Biochemist: The target is a glutaredoxin domain-containing protein from Planctomycetota.

Target sequence: MNPTGELLVFTQETCPKCDEAKKKLKAAGMEYKEIRVDTIEGRAEFALHISSINTTPAFYYNGAEYRKVEDVLKQRGK

Starting nanobody, numbered sequentially: QVQLQESGGGLVQPGGSLRLSCAASGLTSGIYSASWYRQAPGKERELVATTTSSGKSPQYADSVKGRFTISRDNAKNTVSLQMNSLKPEDTAVYYCNLLVQYSDGGRFYWGQGTQVTVSS

Structure prediction before any mutation:
């Protein structure tokens, strides 16, 4: 669990959708921690937080998982 | 439609061996990475073994190093986990997980799990 409100972004090497999502987060000024699932540590962290999403990128924020960066941005305090 | 089928689980005495297999069907792209996870009752799911496309040696959780060996057969789209010197602590449901690389990103596929029970 990530109780601090930290946004986790699960990515992998060679992932244009991951690159686009990171660009959108930076443009919106939203801080995040990138977790590379092509590492053993990232694979383990993905399994702890993501139960229903099977694609990269995947997002974990405030106890919920998201498939689209746009849905995460909606949570930022509209 | 991609499907993963695990097999090879069962009941074994401490010190015994099992070989788990994960056969993938319906793949339209190559397997980028393959992993085995396990989950014991009351515990969080943990990574046991993984391979990557980066050319690095397979990696293992400390608790299974020297006892477990992950391998893949790309011609058959199968991934195996050889488990030797089994201990009661290895009792869990074991899940196969494949990361398949597509042009727009990756996709993970999970098996439904196979039970491994090491009786003491």
């Amino acid at each position: 669990m990530n109780p601090t409100g930290e946004l986790l972004v699960f990515t992998q090497e060679t992932c244009p959708k991951c690159d686009e999502a990171k660009k959108k987060l930076k443009a919106a000024g939203m801080e995040y921690k990138e977790i590379r699932v092509d590492t053993i540590e990232g694979r383990a962290e993905f399994a702890l937080h993501i139960s229903s999403i099977n694609t990269t990128p995947a997002f974990y924020y405030n106890g919920a998982e998201y498939r689209k960066v746009e849905d995460v941005l909606k949570q930022r305090g509209k | 439609q991609v499907q993963l089928q695990e097999s090879g689980g069962g009941l074994v005495q401490p010190g015994g061996s099992l070989r788990l297999s994960c056969a993938a069907s319906g793949l339209t792209s190559g397997i980028y990475s393959a992993s085995w996870y396990r989950q014991a009752p009351g515990k969080e799911r943990e990574l046991v073994a993984t391979t990557t496309s980066s050319g690095k040696s397979p990696q293992y959780a400390d608790s299974v190093k020297g006892r477990f060996t992950i391998s893949r057969d790309n011609a058959k789209n199968t991934v195996s986990l050889q488990m030797n010197s089994l201990k009661p602590e290895d009792t869990a449901v074991y899940y196969c997980n494949l990361l398949v690389q597509y042009s727009d990103g990756g996709r993970f596929y999970w098996g439904q799990g196979t039970q491994v029970t090491v009786s003491s």

Structural biologist: Every structure and binding effect here is predicted by computer rather than measured.

Biochemist: Would L99S be a step backward for this binder?

Structural biologist: Yes, predicted binding worsens. The binder's Leu99, in CDR3, rests against target Gln12. Serine leaves no reliable pose, perhaps because it fills too little space.

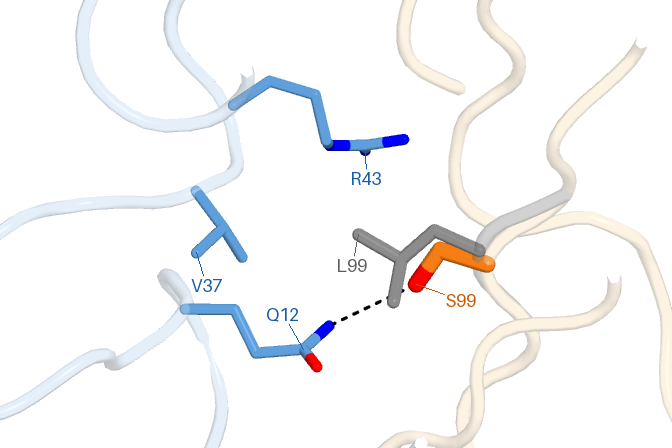
L99S near target Gln12, Val37 and Arg43, with old side chains gray, new ones orange and target residues blue. Dashes in these pictures mark polar contacts in a single prediction; the text counts only contacts that most of the models share.

Biochemist: Would A34Q/L99Y/R107S bind less well than the baseline, our best design so far?

Structural biologist: Yes, less well in the prediction, with no convincing pose. Binder Ala34 has no steady contact, while Leu99 and Arg107 touch target Gln12 and Thr55. Any of these swaps could be responsible.

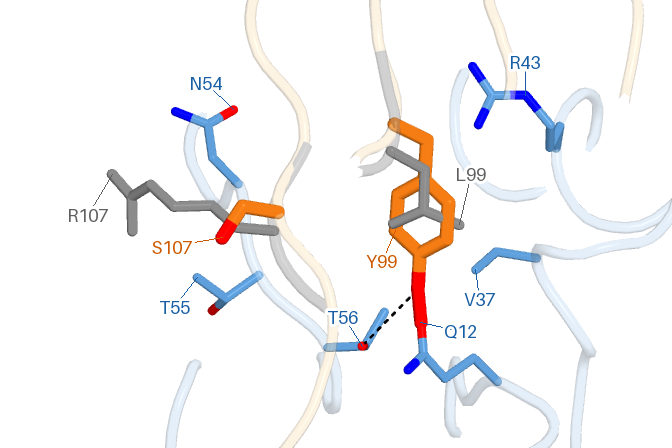
L99Y/R107S near target Gln12 and Thr55.

Biochemist: Sort Y32N: stronger binder, weaker binder, or no change?

Structural biologist: No real change is predicted, so the baseline stays. In CDR1, Tyr32 hydrogen-bonds to target Glu13 and lies against Asp38. The shorter asparagine only grazes target Gln12 and Asp38, suggesting the ring is dispensable.

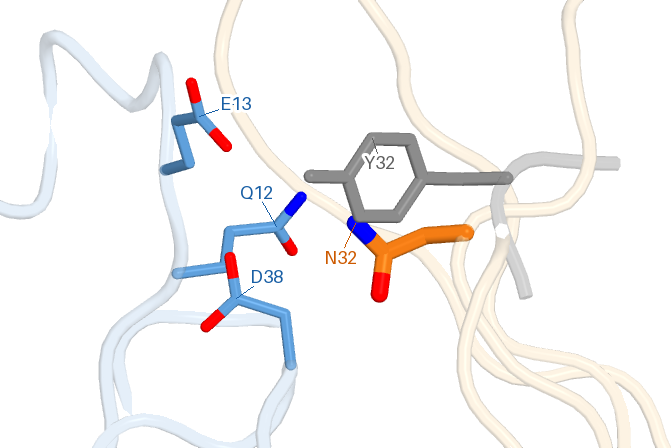
Y32N beside target Gln12, Glu13 and Asp38.

Biochemist: With Q101E/G105E/R107P, would binding suffer?

Structural biologist: Yes, it is predicted to suffer, and the placement becomes uncertain. In the baseline, binder Gln101 hydrogen-bonds to target Gln12 and the Thr14 backbone. Added negative charge could disturb CDR3, as could proline restricting its backbone.

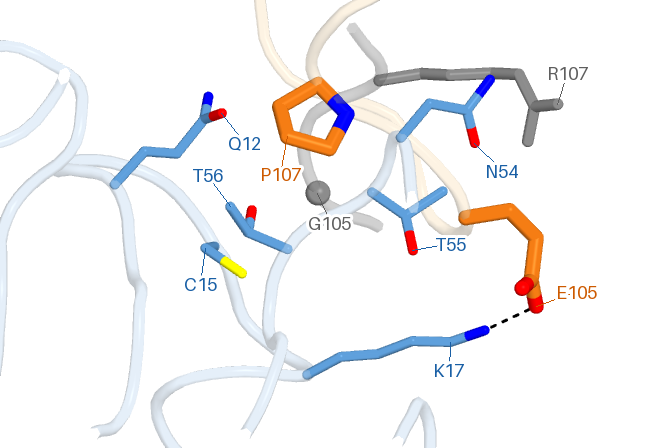
R107P and G105E near target Gln12, Lys17 and Thr55.

Biochemist: Can S103F/G105Y be regarded as beneficial?

Structural biologist: No, it looks inconsequential in the model. Binder residue 103 skims target Pro16 either way. Tyr105 gains packing against target Thr55, but framework Tyr37 loses target Arg43 and Ala47, so the effects may cancel.

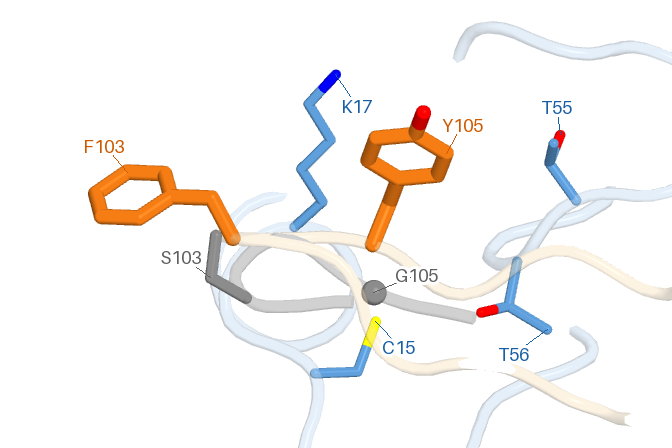
S103F/G105Y near target Cys15, Lys17 and Thr55.

Biochemist: Is D104S a step backward?

Structural biologist: No, the prediction is more like standing still. Binder Asp104 forms a salt bridge with target Lys17, which serine merely brushes. The charge pair apparently adds little, as is common where water competes.

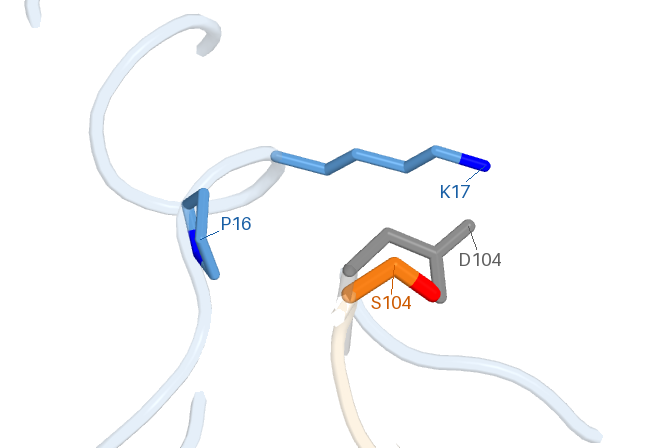
D104S beside target Pro16 and Lys17.

Biochemist: Would N97F bind less well than the baseline?

Structural biologist: Yes, weaker binding is expected, with no trustworthy pose. Binder Asn97 sits just within reach of target Arg43, where a bulky ring may not fit.

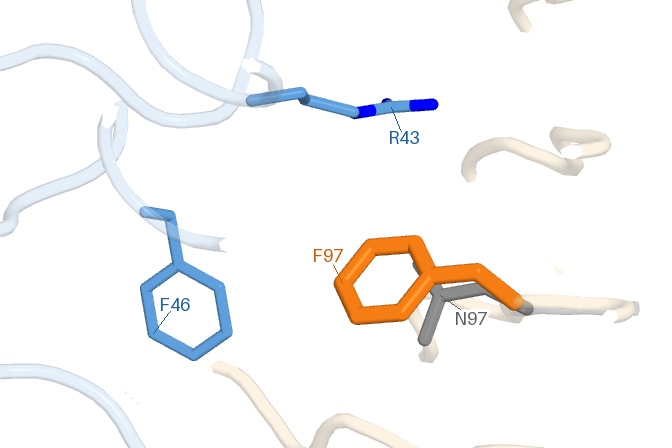
N97F near target Arg43 and Phe46.

Biochemist: Which bin for T50S/S103R/G106M?

Structural biologist: Weaker binder, by prediction, with no settled pose. Binder Thr50 touches target Ile40, Ser103 skims Pro16, and the Gly106 backbone hydrogen-bonds to Gln12 and Thr56. Methionine might crowd that close approach, but the swaps can't be separated.

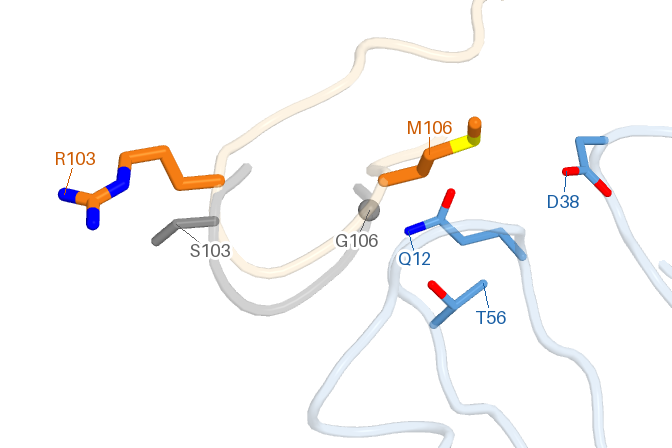
G106M and S103R near target Gln12, Asp38 and Thr56.

Biochemist: Would binding suffer with Y32N/T50I?

Structural biologist: No, predicted binding improves greatly, making this the baseline. In CDR2, Thr50 touches only target Ile40, whereas Ile50 also reaches Asp38 and Arg43. Binder Asn32 now meets target Gln12 and hydrogen-bonds to the Glu13 backbone. Since Y32N alone is neutral, the larger hydrophobic surface of isoleucine probably drives the gain, though the pair may cooperate.

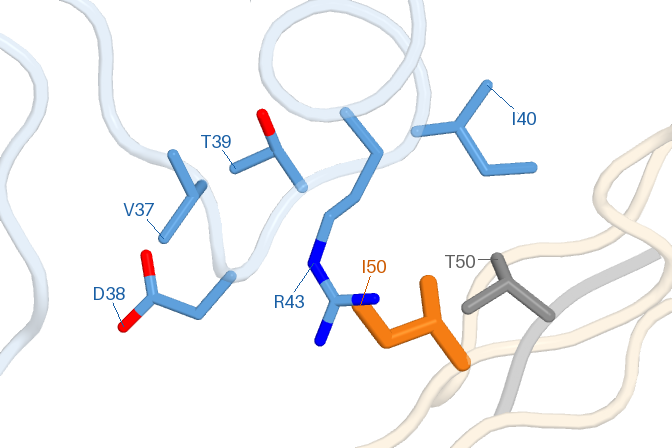
T50I among target Asp38, Ile40 and Arg43.

Biochemist: Is I50T/Q101D/Y102E beneficial?

Structural biologist: No, it is predicted to be detrimental. Binder Asp101 keeps the hydrogen bond to target Gln12, and position 102 still has no steady partner. Thr50 retreats to target Ile40 alone, the likeliest cost.

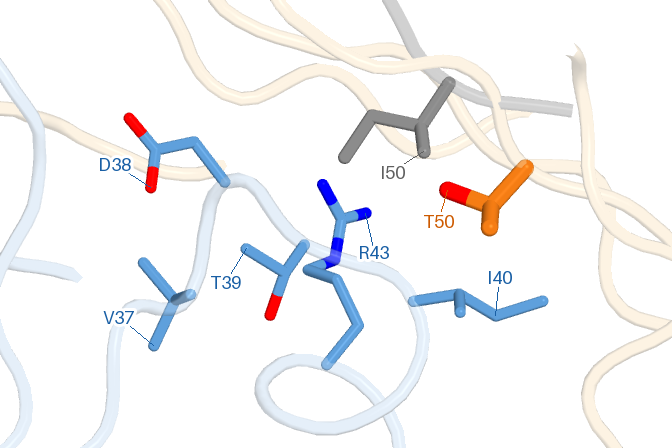
I50T among target Asp38, Ile40 and Arg43.

Biochemist: Would N97L/L99R/F108P set us back?

Structural biologist: Yes, predicted binding worsens sharply, and no credible pose remains. Leucine cannot make the hydrogen bond that binder Asn97 now offers target Arg43, and arginine puts charge at Leu99's packing site. Proline removes binder Phe108's ring from target Val37, Arg43 and Phe46, and lacks a backbone NH for pairing with Asn54.

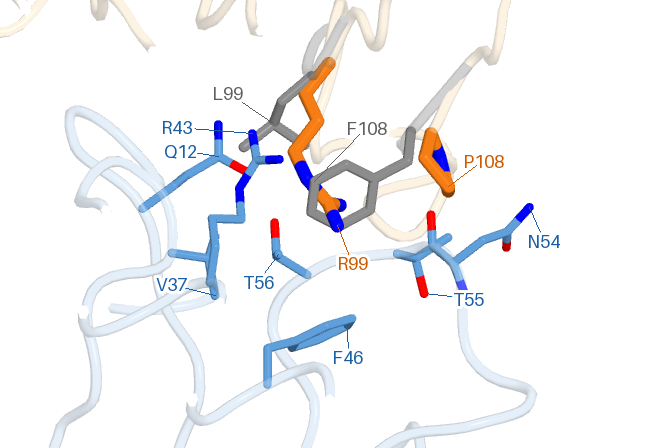
L99R and F108P, laid onto the baseline pose, near target Gln12, Phe46 and Asn54.

Biochemist: Does I50V/L99F/G105D bind less well than the baseline?

Structural biologist: Yes, far less well in the model, without a dependable pose. Valine trims the binder's surface facing target Ile40, phenylalanine adds bulk by Gln12, and aspartate adds charge near Lys17. None can be singled out.

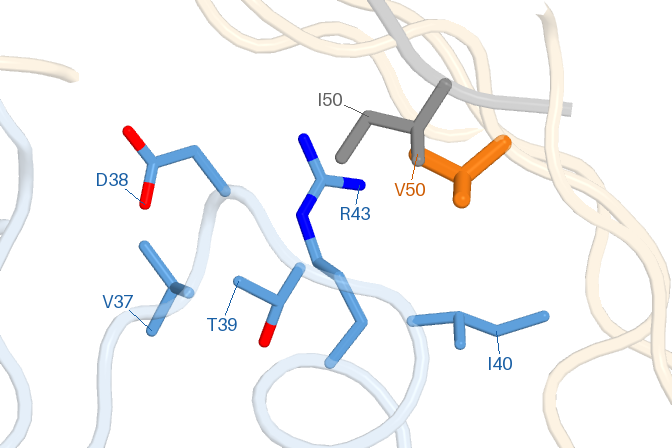
I50V near target Asp38, Ile40 and Arg43.

Biochemist: Stronger, weaker or unchanged for L99Q/F108P?

Structural biologist: Much weaker, as predicted binding goes, and the pose is unresolved. The binder's Phe108 ring is gone again, and polar glutamine replaces leucine beside target Gln12. Both plausibly strip hydrophobic packing from CDR3.

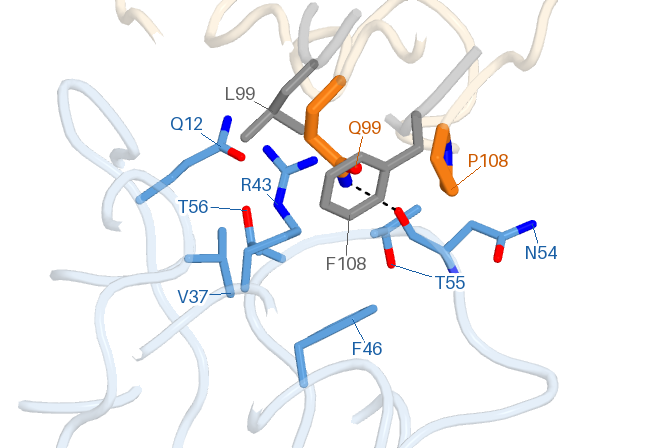
L99Q/F108P near target Gln12, Val37 and Phe46.

Biochemist: If I50L/N97G/L99F were made, would binding suffer?

Structural biologist: Yes, heavily, according to the prediction, which finds no firm pose. Leucine branches differently from isoleucine against target Ile40, glycine cannot reach Arg43, and phenylalanine may crowd Gln12. Hydrophobicity alone seems insufficient.

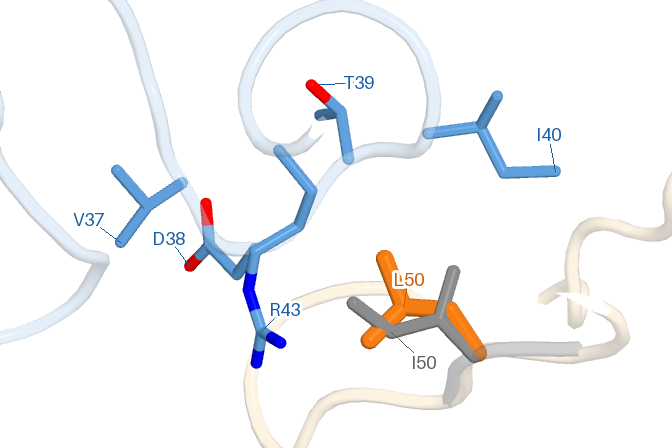
I50L, laid onto the baseline pose, near target Ile40 and Arg43.

Biochemist: Can I50R/T52D/Q59N be called beneficial?

Structural biologist: No, it is computed to be very detrimental, with no clear placement. In the baseline pose, binder Arg50 would face target Arg43 and binder Asp52 would face target Asp38, so both could be repelled. The shortened binder Asn59 might also miss Gln59's hydrogen bond to the target Ile40 backbone.

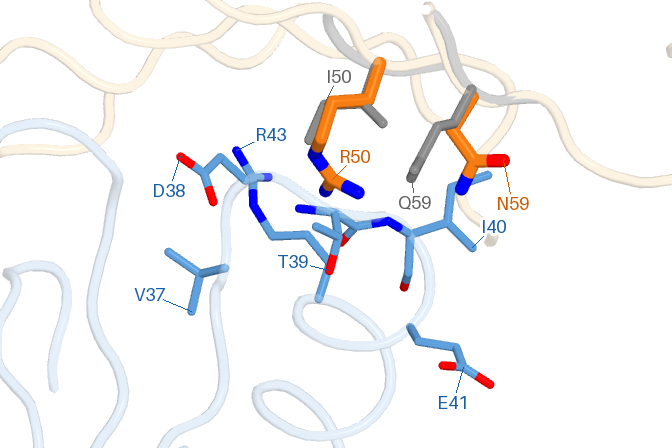
I50R and Q59N, laid onto the baseline pose, near target Asp38, Ile40 and Arg43.

Biochemist: Would N32E be a step backward?

Structural biologist: No, predicted binding stands still, and we keep asparagine. Glutamate retains the contacts with target Gln12 and Glu13 and adds a hydrogen bond to the Thr14 backbone. Its like charge near target Asp38, and binder Ser33's lost bond to Arg43, may offset that.

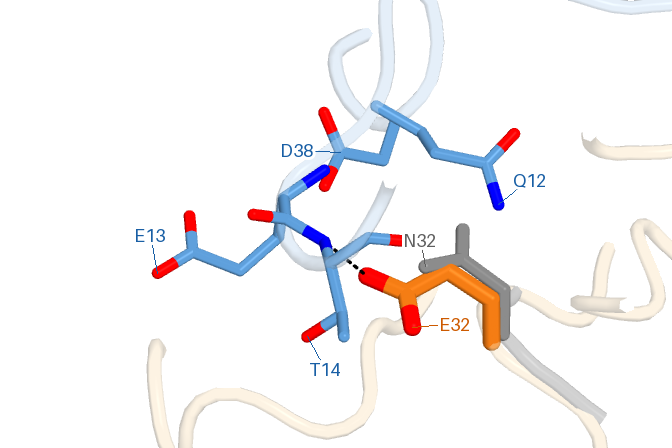
N32E among target Gln12, Glu13, Thr14 and Asp38.

Biochemist: Would I50T/G106A bind less well than the baseline?

Structural biologist: Yes, far less well in the prediction, with no reliable pose. Thr50 gives up isoleucine's bulk, but earlier designs containing it still dock. That casts suspicion on binder Ala106, whose methyl may obstruct backbone pairing with target Thr56.

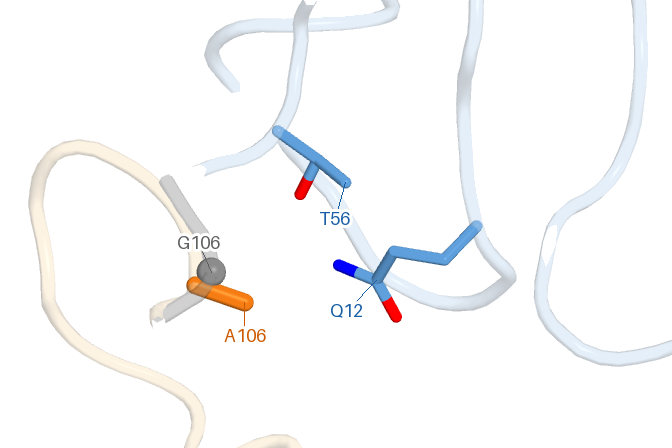
G106A beside target Gln12 and Thr56.

Biochemist: Where does S57T/Q101N/Y102E fall among the three bins?

Structural biologist: Stronger binder, by prediction, and it becomes the baseline. Binder Asn101 keeps the hydrogen bond to target Gln12, while positions 57 and 102 make no lasting contact. Elsewhere, binder Ser33 meets target Asp38, Arg107 hydrogen-bonds to Asn54, and Phe108 leaves Thr56. The benefit may be indirect, and no single swap earns the credit.

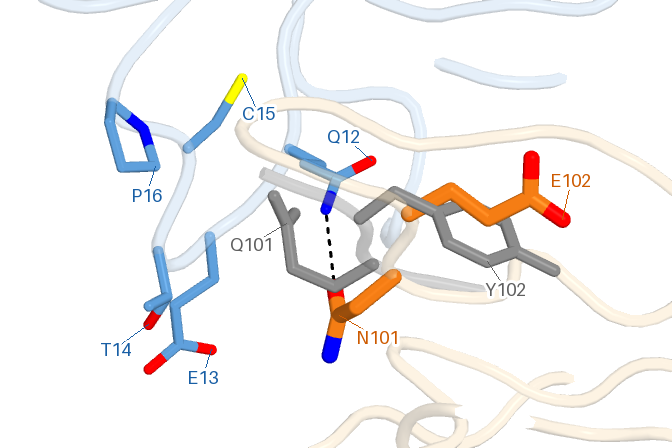
Q101N and Y102E near target Gln12, Glu13 and Thr14.

Biochemist: Would binding suffer with T52S?

Structural biologist: No, predicted binding improves, and the swap is kept. Binder Thr52 presses against target Asp38, which serine hardly reaches. The contacts don't explain the gain.

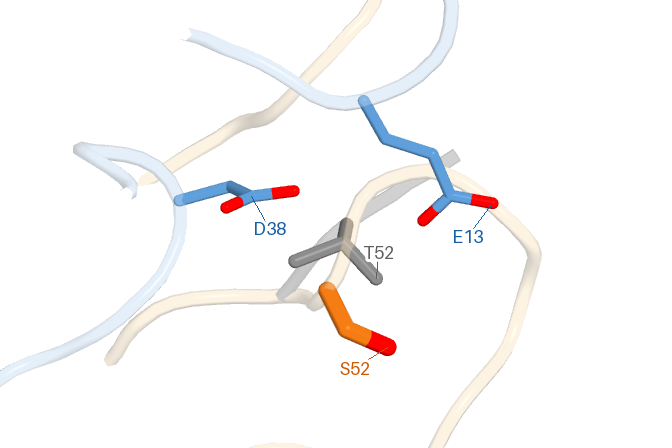
T52S near target Glu13 and Asp38.

Biochemist: Which design is best overall?

Structural biologist: The one carrying Y32N/T50I/T52S/S57T/Q101N/Y102E. It is predicted to bind far better than the start, with a confidently modelled interface.

Final sequence: QVQLQESGGGLVQPGGSLRLSCAASGLTSGINSASWYRQAPGKERELVAITSSSGKTPQYADSVKGRFTISRDNAKNTVSLQMNSLKPEDTAVYYCNLLVNESDGGRFYWGQGTQVTVSS

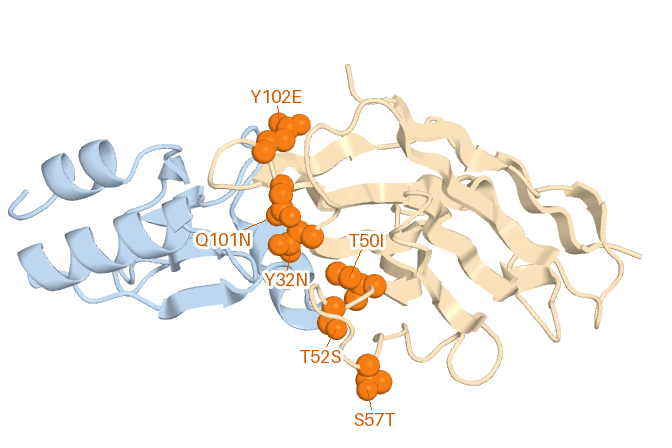
The final complex, target pale blue and binder pale orange, with side chains that differ from the start as orange spheres.

Biochemist: What does this target want from a binder?

Structural biologist: The predictions favor hydrophobic packing around target Ile40 and Arg43, surrounded by hydrogen bonds. Binder Ile50 covers target Asp38, Thr39, Ile40 and Arg43, helped by Leu47 and Gln59. Binder Phe108 lays its ring against target Val37, Arg43 and Phe46, and Leu99 fits against Gln12 and Thr56. Polar binder residues Ser35, Tyr37 and Asn97 hydrogen-bond to target Arg43.

In CDR3, the models favor glycine at 106 and an available backbone NH at 108, for pairing with target Thr56 and Asn54. Binder Asn101 hydrogen-bonds to target Gln12, and a small serine suits position 52. Positions 32 and 104 appear more forgiving.

The predictions argue against serine at binder position 99 and a bulky ring at 97. With less certainty, because those swaps come in groups, they also disfavor other replacements of Ile50 or Leu99, any side chain at 106, proline at 107 or 108, and like charges facing target Asp38 and Arg43 from CDR2.